# Fitting an antibody to the acidic face of ArdA

How does a binder grip a surface where carboxylates lie beside aromatic rings and exposed backbone? Each polar group it buries gives up water and needs a new partner, while the rings need a matching shape. This site on the bacterial antirestriction protein ArdA poses both problems for an antibody Fv.

Target sequence: MSQYNFNLALPTKNFDIQIDVAGCYGYFEHTHYGDECGGGLWFDKTENGDLQLTDYDGVFSLPREVCDALSLHGFVVDSIYYPD

Starting Fv: VH: QVQLPESGPRLVKPSETLSLTCSVSGESVTNPNSIWTWIRQHPGKGLEWIGNIFALGHPVYSPSLKTRLTISIDTSKNQFYLRLNSATAADTAVYYCARRYRKREEGERGQFLMDVWGQGTTVTVSS VL: DIVMTQSPLSLPVTPGEPASISCRSSQSLLDNDGNNYLDWYLQKPGQSPQLLIYLASNRFSGVPDRFSGSGSGTYFTLKISRVEAEDVGVYYCMQSLQRPFTFGQGTKVEIK

Backbone model:
């Protein structure tokens, strides 16, 4: 079966975000538009044990709401992932 | 070494469902770094991305095919699938499965490469 | 959708001579990360496509150094410094910046 245990959901208004903290992987998708506005999220562990977003697939810029939710919950999100 | 043979019927009647299987060997279909992809090649029109499915079972579809398209994964058989409903002659093509692989070096951003392709299978939609 | 336009569509070559293929996109392929999301593939006769160049200018593992990619924004070039007989086939550019991922029409390279 899946090797992932999605044990963290981040509350947002317009997106479903599910994270497997141990597997350093997650996904997001829009509650209305689904896969058209979603994709995978990949993380590395930093030296402090925090999860840093390193990659995503799905859109060329992450929605600000997703970036904000990640940042609010202690994930490290580099400014290059934020939309302009 | 990763291999992605495609299989399925070579002839499909109009209005019926086109169904293909990609059998993954050399890697688990659940690998988080792999995005399992379908591409087709039309006679005279070249290559078209159809869609993909993430290892977690979350599909993404080309908008032009979305209403007819299902991509799914079976972790127990290490396979992923293409199902295209209401086939027409325009769906006649060589169908490829491919791996879009996340390559990452420590301290760098990951890069997604379509580095492994199946051999392709020809599907003709005709009465 | 981003439209990818290749030129030329047919390229007869003499072995040992250089070859150049261009690819133009209807939108900039340059992202906030500084990368151009443009890849090049070769489909040799009777084979499936194979990756040559990713992110405009990076050679994929095992690809000979006679292949080079360049360009930014909306215009990209694949060059072969000295064409060999094994380089015949159809070359495709593809953008992976946004869905749907789209390919150019292909450039058929053949020995004249």
């Amino acid at each position: 079966m899946s090797q992932y245990n999605f044990n963290l959901a981040l509350p947002t208004k317009n997106f479903d975000i599910q994270i497997d903290v141990a597997g350093c992987y997650g996904y997001f998708e829009h509650t209305h538009y689904g896969d058209e506005c979603g994709g995978g999220l990949w993380f590395d562990k930093t030296e402090n044990g925090d999860l840093q977003l390193t990659d995503y697939d799905g859109v060329f810029s992450l929605p600000r709401e997703v970036c904000d939710a990640l940042s609010l919950h202690g994930f490290v999100v580099d400014s290059i992932y934020y939309p302009d | 070494q990763v291999q992605l043979p495609e299989s399925g019927p070579r002839l499909v009647k109009p209005s019926e469902t086109l169904s293909l299987t990609c059998s993954v060997s050399g890697e688990s279909v659940t690998n988080p770094n792999s995005i399992w992809t379908w591409i087709r090649q039309h006679p005279g029109k070249g290559l078209e991305w159809i869609g993909n499915i993430f290892a977690l079972g979350h599909p993404v579809y080309s908008p032009s095919l979305k209403t007819r398209l299902t991509i799914s994964i079976d972790t127990s058989k290490n396979q992923f699938y293409l199902r295209l409903n209401s086939a027409t002659a325009a769906d006649t093509a060589v169908y490829y499965c491919a791996r879009r692989y996340r390559k990452r070096e420590e301290g760098e951003r990951g890069q997604f490469l379509m580095d492994v392709w199946g051999q392709g299978t020809t599907v003709t939609v005709s009465s | 959708d981003i439209v990818m336009t290749q030129s030329p569509l047919s390229l007869p070559v003499t072995p040992g001579e250089p070859a150049s293929i261009s690819c133009r996109s209807s939108q900039s392929l340059l992202d906030n990360d500084g990368n151009n999301y443009l890849d090049w593939y070769l489909q040799k006769p009777g084979q499936s496509p194979q990756l040559l160049i990713y992110l405009a200018s990076n050679r994929f593992s095992g690809v000979p150094d006679r292949f080079s990619g360049s360009g930014s924004g909306t215009y990209f070039t694949l060059k072969i410094s000295r064409v060999e007989a094994e380089d015949v086939g159809v070359y495709y550019c593809m953008q992976s910046l946004q869905r749907p991922f789209t390919f150019g029409q292909g450039t058929k390279v053949e020995i004249k």

All structures and binding outcomes here are computed estimates, not measurements. Binder residues are marked VH or VL and numbered sequentially along each chain; unmarked residues belong to the target. Each round mutates the parent, the best design so far.

## CDR-H3 and the light-chain loops

Round 1 combines VH R100G, VL L97N and VL F101W. VH R100 forms a salt bridge with D57, VL L97 rests on F60, and VL F101 has no stable target contact. For this variant, predicted affinity declines sharply, and it is discarded. No reliable binding geometry emerges. Losing the partner of D57 is a plausible cause, though the mutations cannot be separated.

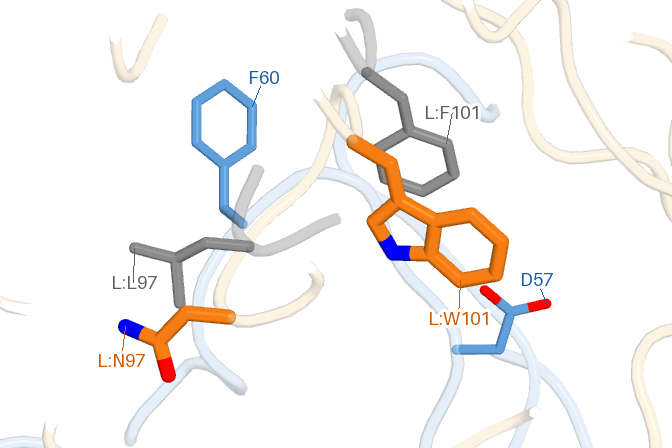
VL L97N and VL F101W with target D57 and F60, showing old side chains in gray, new ones in orange and target residues in blue. Dashes in these pictures mark polar contacts in a single prediction; the text follows the consensus of the predictions, so the two can differ.

Round 2 tries VH N33L, VH G110K and VL D31R. VH N33 grazes W42, the VH G110 backbone hydrogen-bonds to D55, and VL D31 brushes Y56 and F60. When these mutations enter the parent, predicted binding holds steady, so the parent stays. VH K110 pairs with D44 and VL R31 with D55, but VH R102 loses its own bridge to D55. Gains and losses may cancel.

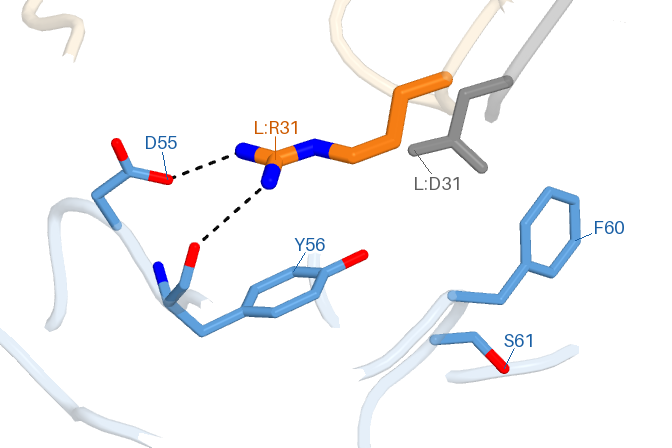
VL D31R with target D55, Y56, F60 and S61.

## The strand around G39 and W42

Round 3 pairs VH F54E with VH G110V. In CDR-H2, VH F54 lies across G39, G40, W42 and D57; VH G110 bonds to D55 through its backbone. Under these mutations, modelled affinity moves steeply downward, and neither is kept. The complex cannot be placed with confidence. Glutamate probably sacrifices ring packing and repels D57, while valine could strain CDR-H3.

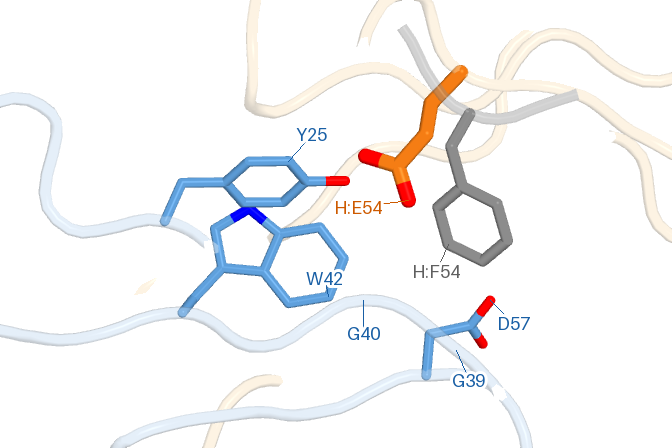
VH F54E, laid onto the parent's pose, with target G39, G40, W42 and D57.

Round 4 changes the same ring with VH F54Y and adds VL N32R, where the CDR-L1 asparagine only skims I80, Y82 and D84. The calculations indicate that the pair strongly favors complex formation, and it becomes the parent. VH Y54 retains the packing, reaches Y27 and hydrogen-bonds to D57. VL R32 bonds to the backbone of I80 and Y82, and VH H58 gains a bond to Q18. Either mutation could help: tyrosine offers a carboxylate a donor, and arginine has the length to reach backbone carbonyls.

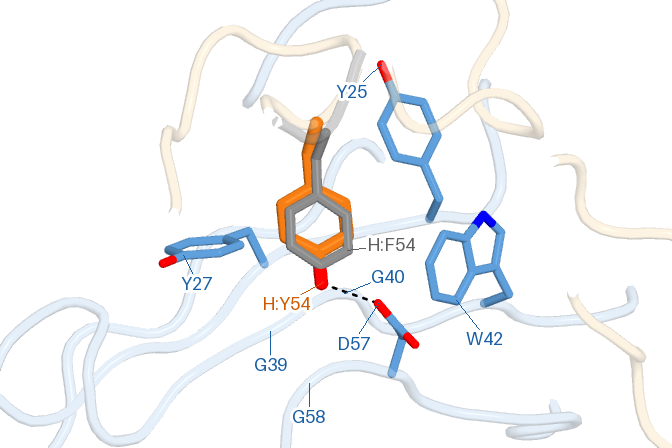
VH F54Y with target Y27, G39, G40, W42 and D57.

Round 5 replaces that tyrosine through VH Y54Q, alongside VH I35T and VH Y61F. VH I35 touches W42, and the VH Y61 backbone bonds to D35. Set against the parent, the variant's predicted binding is judged far worse, and it is dropped. VH F61 keeps the backbone bond, but VH T35 leaves W42 and VH Q54 makes only glancing contact. A flexible amide probably covers the glycines less well than a flat ring.

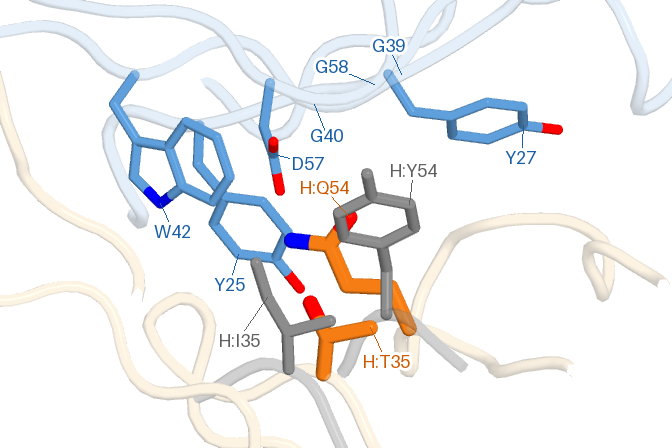
VH Y54Q and VH I35T with target G39, G40, W42 and D57.

Round 6 introduces VH F112Y and VL R99L. VH F112 sits against W42 and D57, while VL R99 hydrogen-bonds to the backbone of D35, G38 and G58. For this variant, computed affinity declines greatly, and the parent stands. VH Y112 keeps its packing and adds a bond to D55, but VL L99 merely touches G58. The lost backbone bonds are the likelier cause, although neighbouring contacts also rearrange.

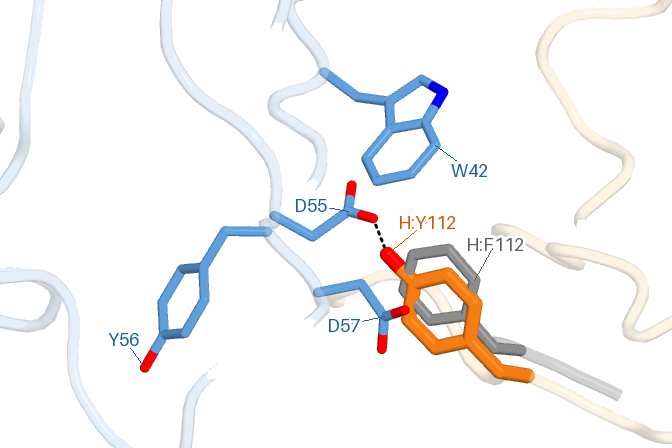
VH F112Y with target W42, D55, Y56 and D57.

## The flanks near E29 and D55

Round 7 brings VH V60K, VH R102H and VL N35D. VH V60 leans on D35. VH R102 lies against W42, bonds to T54 and salt-bridges D55, while VL N35 has no lasting contact. When these are introduced, predicted binding improves, and all three are carried forward. VH K60 pairs with E29 and hydrogen-bonds to Y27 and the G34 backbone, which valine's side chain cannot do. VH H102 still touches W42 and bonds to D55, now salt-bridged by VH R109. The lysine is an attractive explanation, but it is not tested alone.

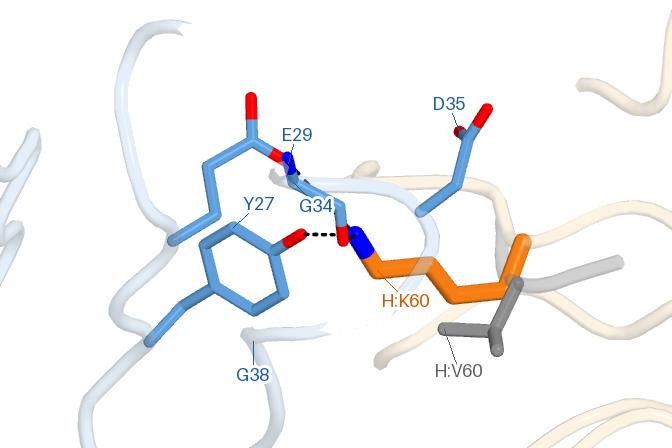
VH V60K with target Y27, E29, G34 and D35.

Round 8 tests VH T30S and VH K103V. The threonine only brushes Y25, and the lysine has no regular target partner. Under these mutations, expected affinity does not move appreciably, and the parent is retained. Neither new residue engages the target, which suggests that both positions are peripheral.

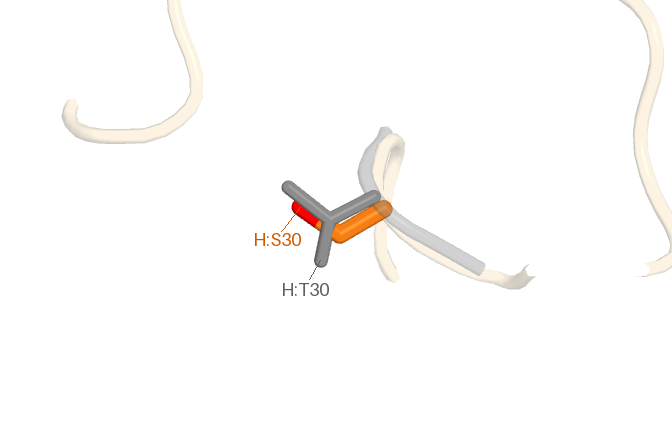
VH T30S, with no target residue near enough to be drawn.

Round 9 combines VH L56Y, VH H102W and VH R109K. The leucine nestles against Q18, Y25 and G26, the histidine meets W42 and D55, and the arginine pairs with D55. The calculations indicate that this set strongly disfavors complex formation, so it is rejected. With no dependable pose, crowding by the two larger rings is only a conjecture.

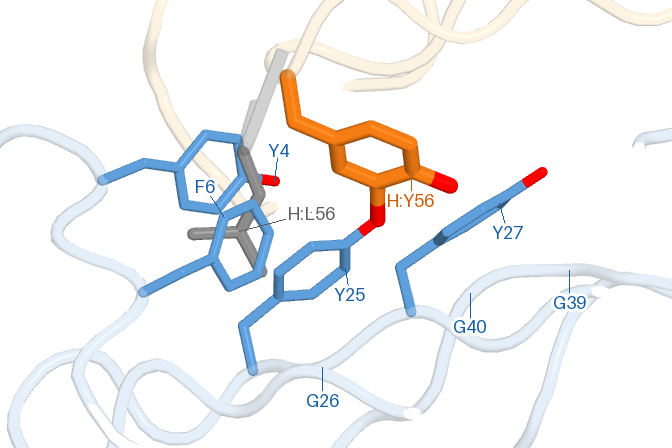
VH L56Y with target Y4, F6, Y25, G26 and Y27.

Round 10 makes VH A55E, VH H102N and VH R104Y. VH A55 touches Y25, VH H102 contacts W42 and D55, and VH R104 bridges to D44 while resting on T54. Compared with the parent, modelled binding is judged far worse, and the variant is set aside. Its docking is uncertain, but adding an acid and removing an arginine probably suits this acidic surface poorly.

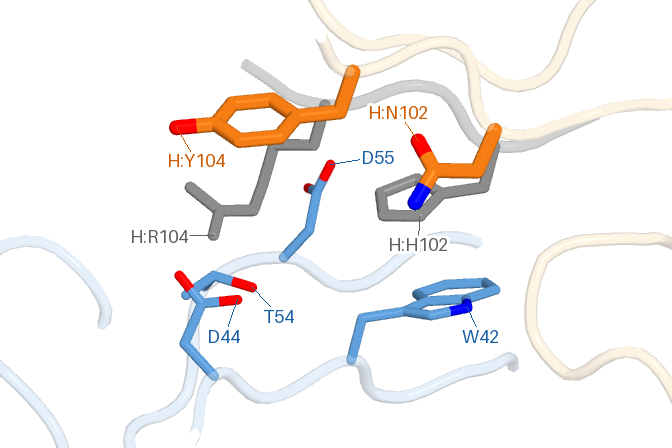
VH H102N and VH R104Y, laid onto the parent's pose, with target W42, D44, T54 and D55.

Round 11 repeats VH T30S, at the edge of Y25, with VH K60Y, which replaces the partner of Y27, E29 and G34. For this variant, predicted affinity declines, and the parent remains. VH Y60 hydrogen-bonds to E29 and the G39 backbone but cannot form a salt bridge. VH S30 now touches Y4. Since that serine appeared harmless in round 8, losing the lysine is the likely cost.

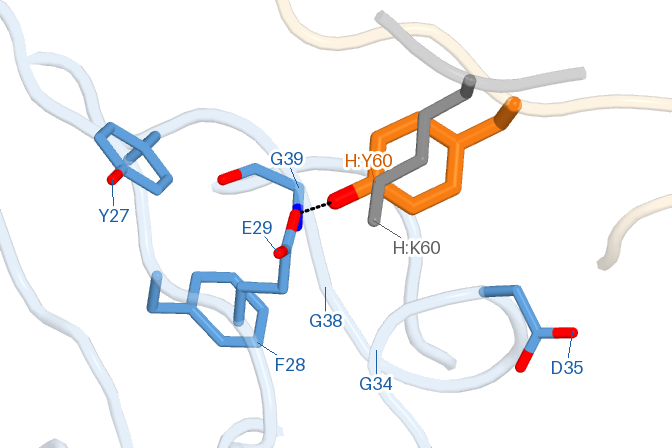
VH K60Y with target Y27, E29, G34, G38 and G39.

## CDR-H2 and CDR-H3 across Y25 and D57

Round 12 joins VH L56Y, VH R100Q and VH F112S. The leucine covers Q18, Y25 and G26, the arginine pairs with D57, and the phenylalanine presses on W42 and D57. When these enter the parent, computed binding declines steeply, and none is kept. No trustworthy complex results. Stripping both charge and packing from around D57 may be responsible, as may the bulkier VH Y56.

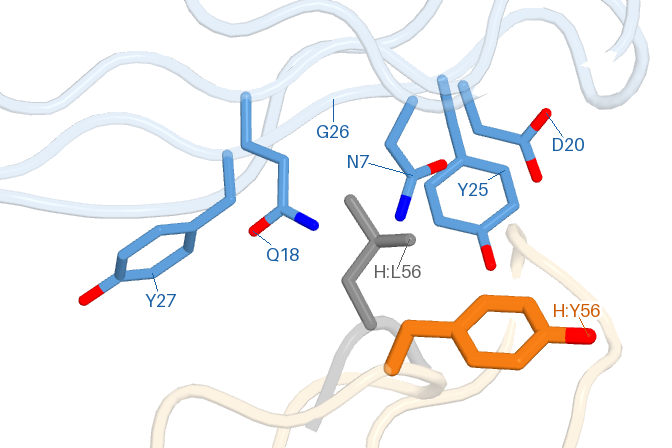
VH L56Y, laid onto the parent's pose, with target Q18, Y25, G26 and Y27.

Round 13 applies VH R100P and VH R109Q to the arginines that bridge to D57 and D55, respectively. Under this pair, predicted affinity moves far downward, leaving the parent in place. The binding geometry is unresolved. Lost charge pairing would fit all the replacements of VH R100 so far, although proline could also distort the loop.

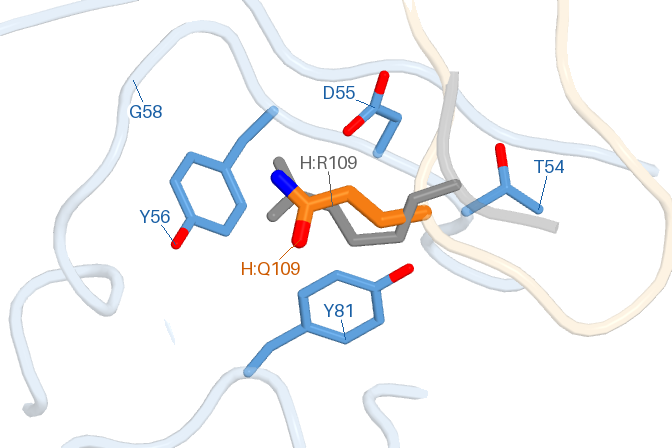
VH R109Q with target T54, D55, Y56 and Y81.

Round 14 alters CDR-H2 with VH Y54F, VH L56N and VH H58F. The tyrosine bonds to D57, the leucine sits by Q18, Y25 and G26, and the histidine bonds to Q18 and touches Y27. The calculations indicate that these mutations heavily disfavor complex formation, and they are dropped. The pose shifts: both rings still pack but lose their hydrogen bonds, and VH N56 meets Y4 and F6 instead. New contacts, including a VL R99 bridge to D57, apparently cannot compensate.

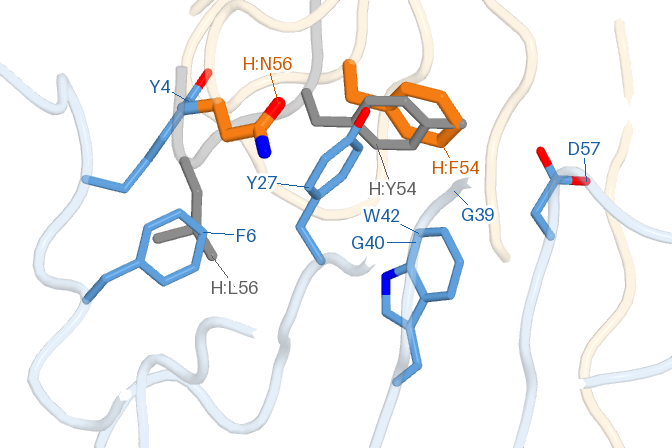
VH Y54F and VH L56N with target Y4, F6, Y27, G39, G40 and D57.

Round 15 combines VH L56N, VH H102R and VH F112S, replacing residues that contact the Y25 patch, W42 with D55, and W42 with D57, respectively. Against the parent, predicted binding is judged far worse, so the variant is not adopted. VH R102 regains its bridge to D55, but VH S112 loses contact, and VH N56 gives up Q18 and G26. Reduced hydrophobic packing seems the likeliest reason, since earlier parents accommodate VH R102.

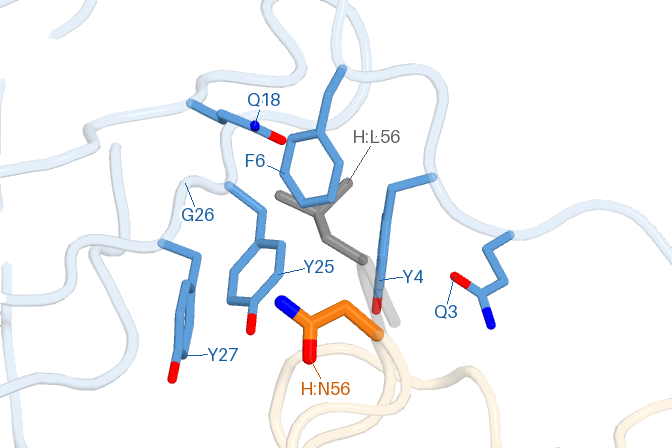
VH L56N with target F6, Q18, Y25 and G26.

## The whole interface

The best design is the parent from round 7, carrying VH F54Y, VH V60K, VH R102H, VL N32R and VL N35D. Its interface is confidently modelled, and it is predicted to bind far better than the starting Fv.

Final Fv: VH: QVQLPESGPRLVKPSETLSLTCSVSGESVTNPNSIWTWIRQHPGKGLEWIGNIYALGHPKYSPSLKTRLTISIDTSKNQFYLRLNSATAADTAVYYCARRYHKREEGERGQFLMDVWGQGTTVTVSS VL: DIVMTQSPLSLPVTPGEPASISCRSSQSLLDRDGDNYLDWYLQKPGQSPQLLIYLASNRFSGVPDRFSGSGSGTYFTLKISRVEAEDVGVYYCMQSLQRPFTFGQGTKVEIK

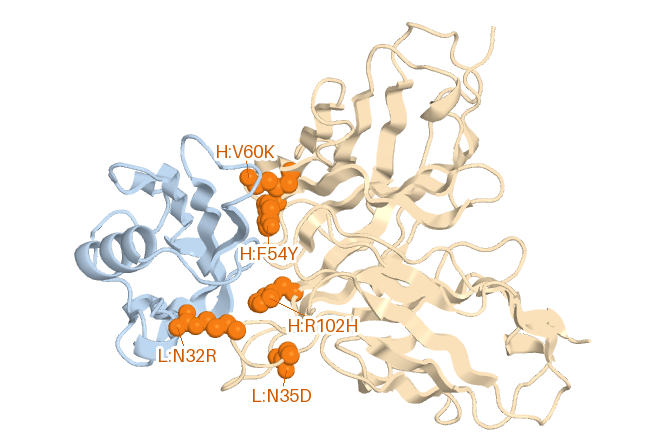
The final complex, with the target pale blue, the binder pale orange and side chains that differ from the start as orange spheres.

The predictions favor a packed centre: tyrosine at VH 54 to cover G39 and G40 and bond to D57, phenylalanine at VH 112 against W42, and leucine at VH 56 beside Y25. They also favor positive partners for the target's acids, with VH R100 at D57, VH R109 at D55, VH R104 at D44 and VH K60 at E29. Histidines at VH 58 and VH 102 combine packing with hydrogen bonds, and arginines at VL 32 and VL 99 hold exposed backbone.

The predictions disfavor trading central hydrophobic residues for polar ones that cover less surface, placing glutamate at VH 54 or VH 55, or removing VH R100 or VL R99. Extra positive charge may gain nothing if it displaces an existing salt bridge. Because every round changes several residues, each of these positional preferences remains an inference.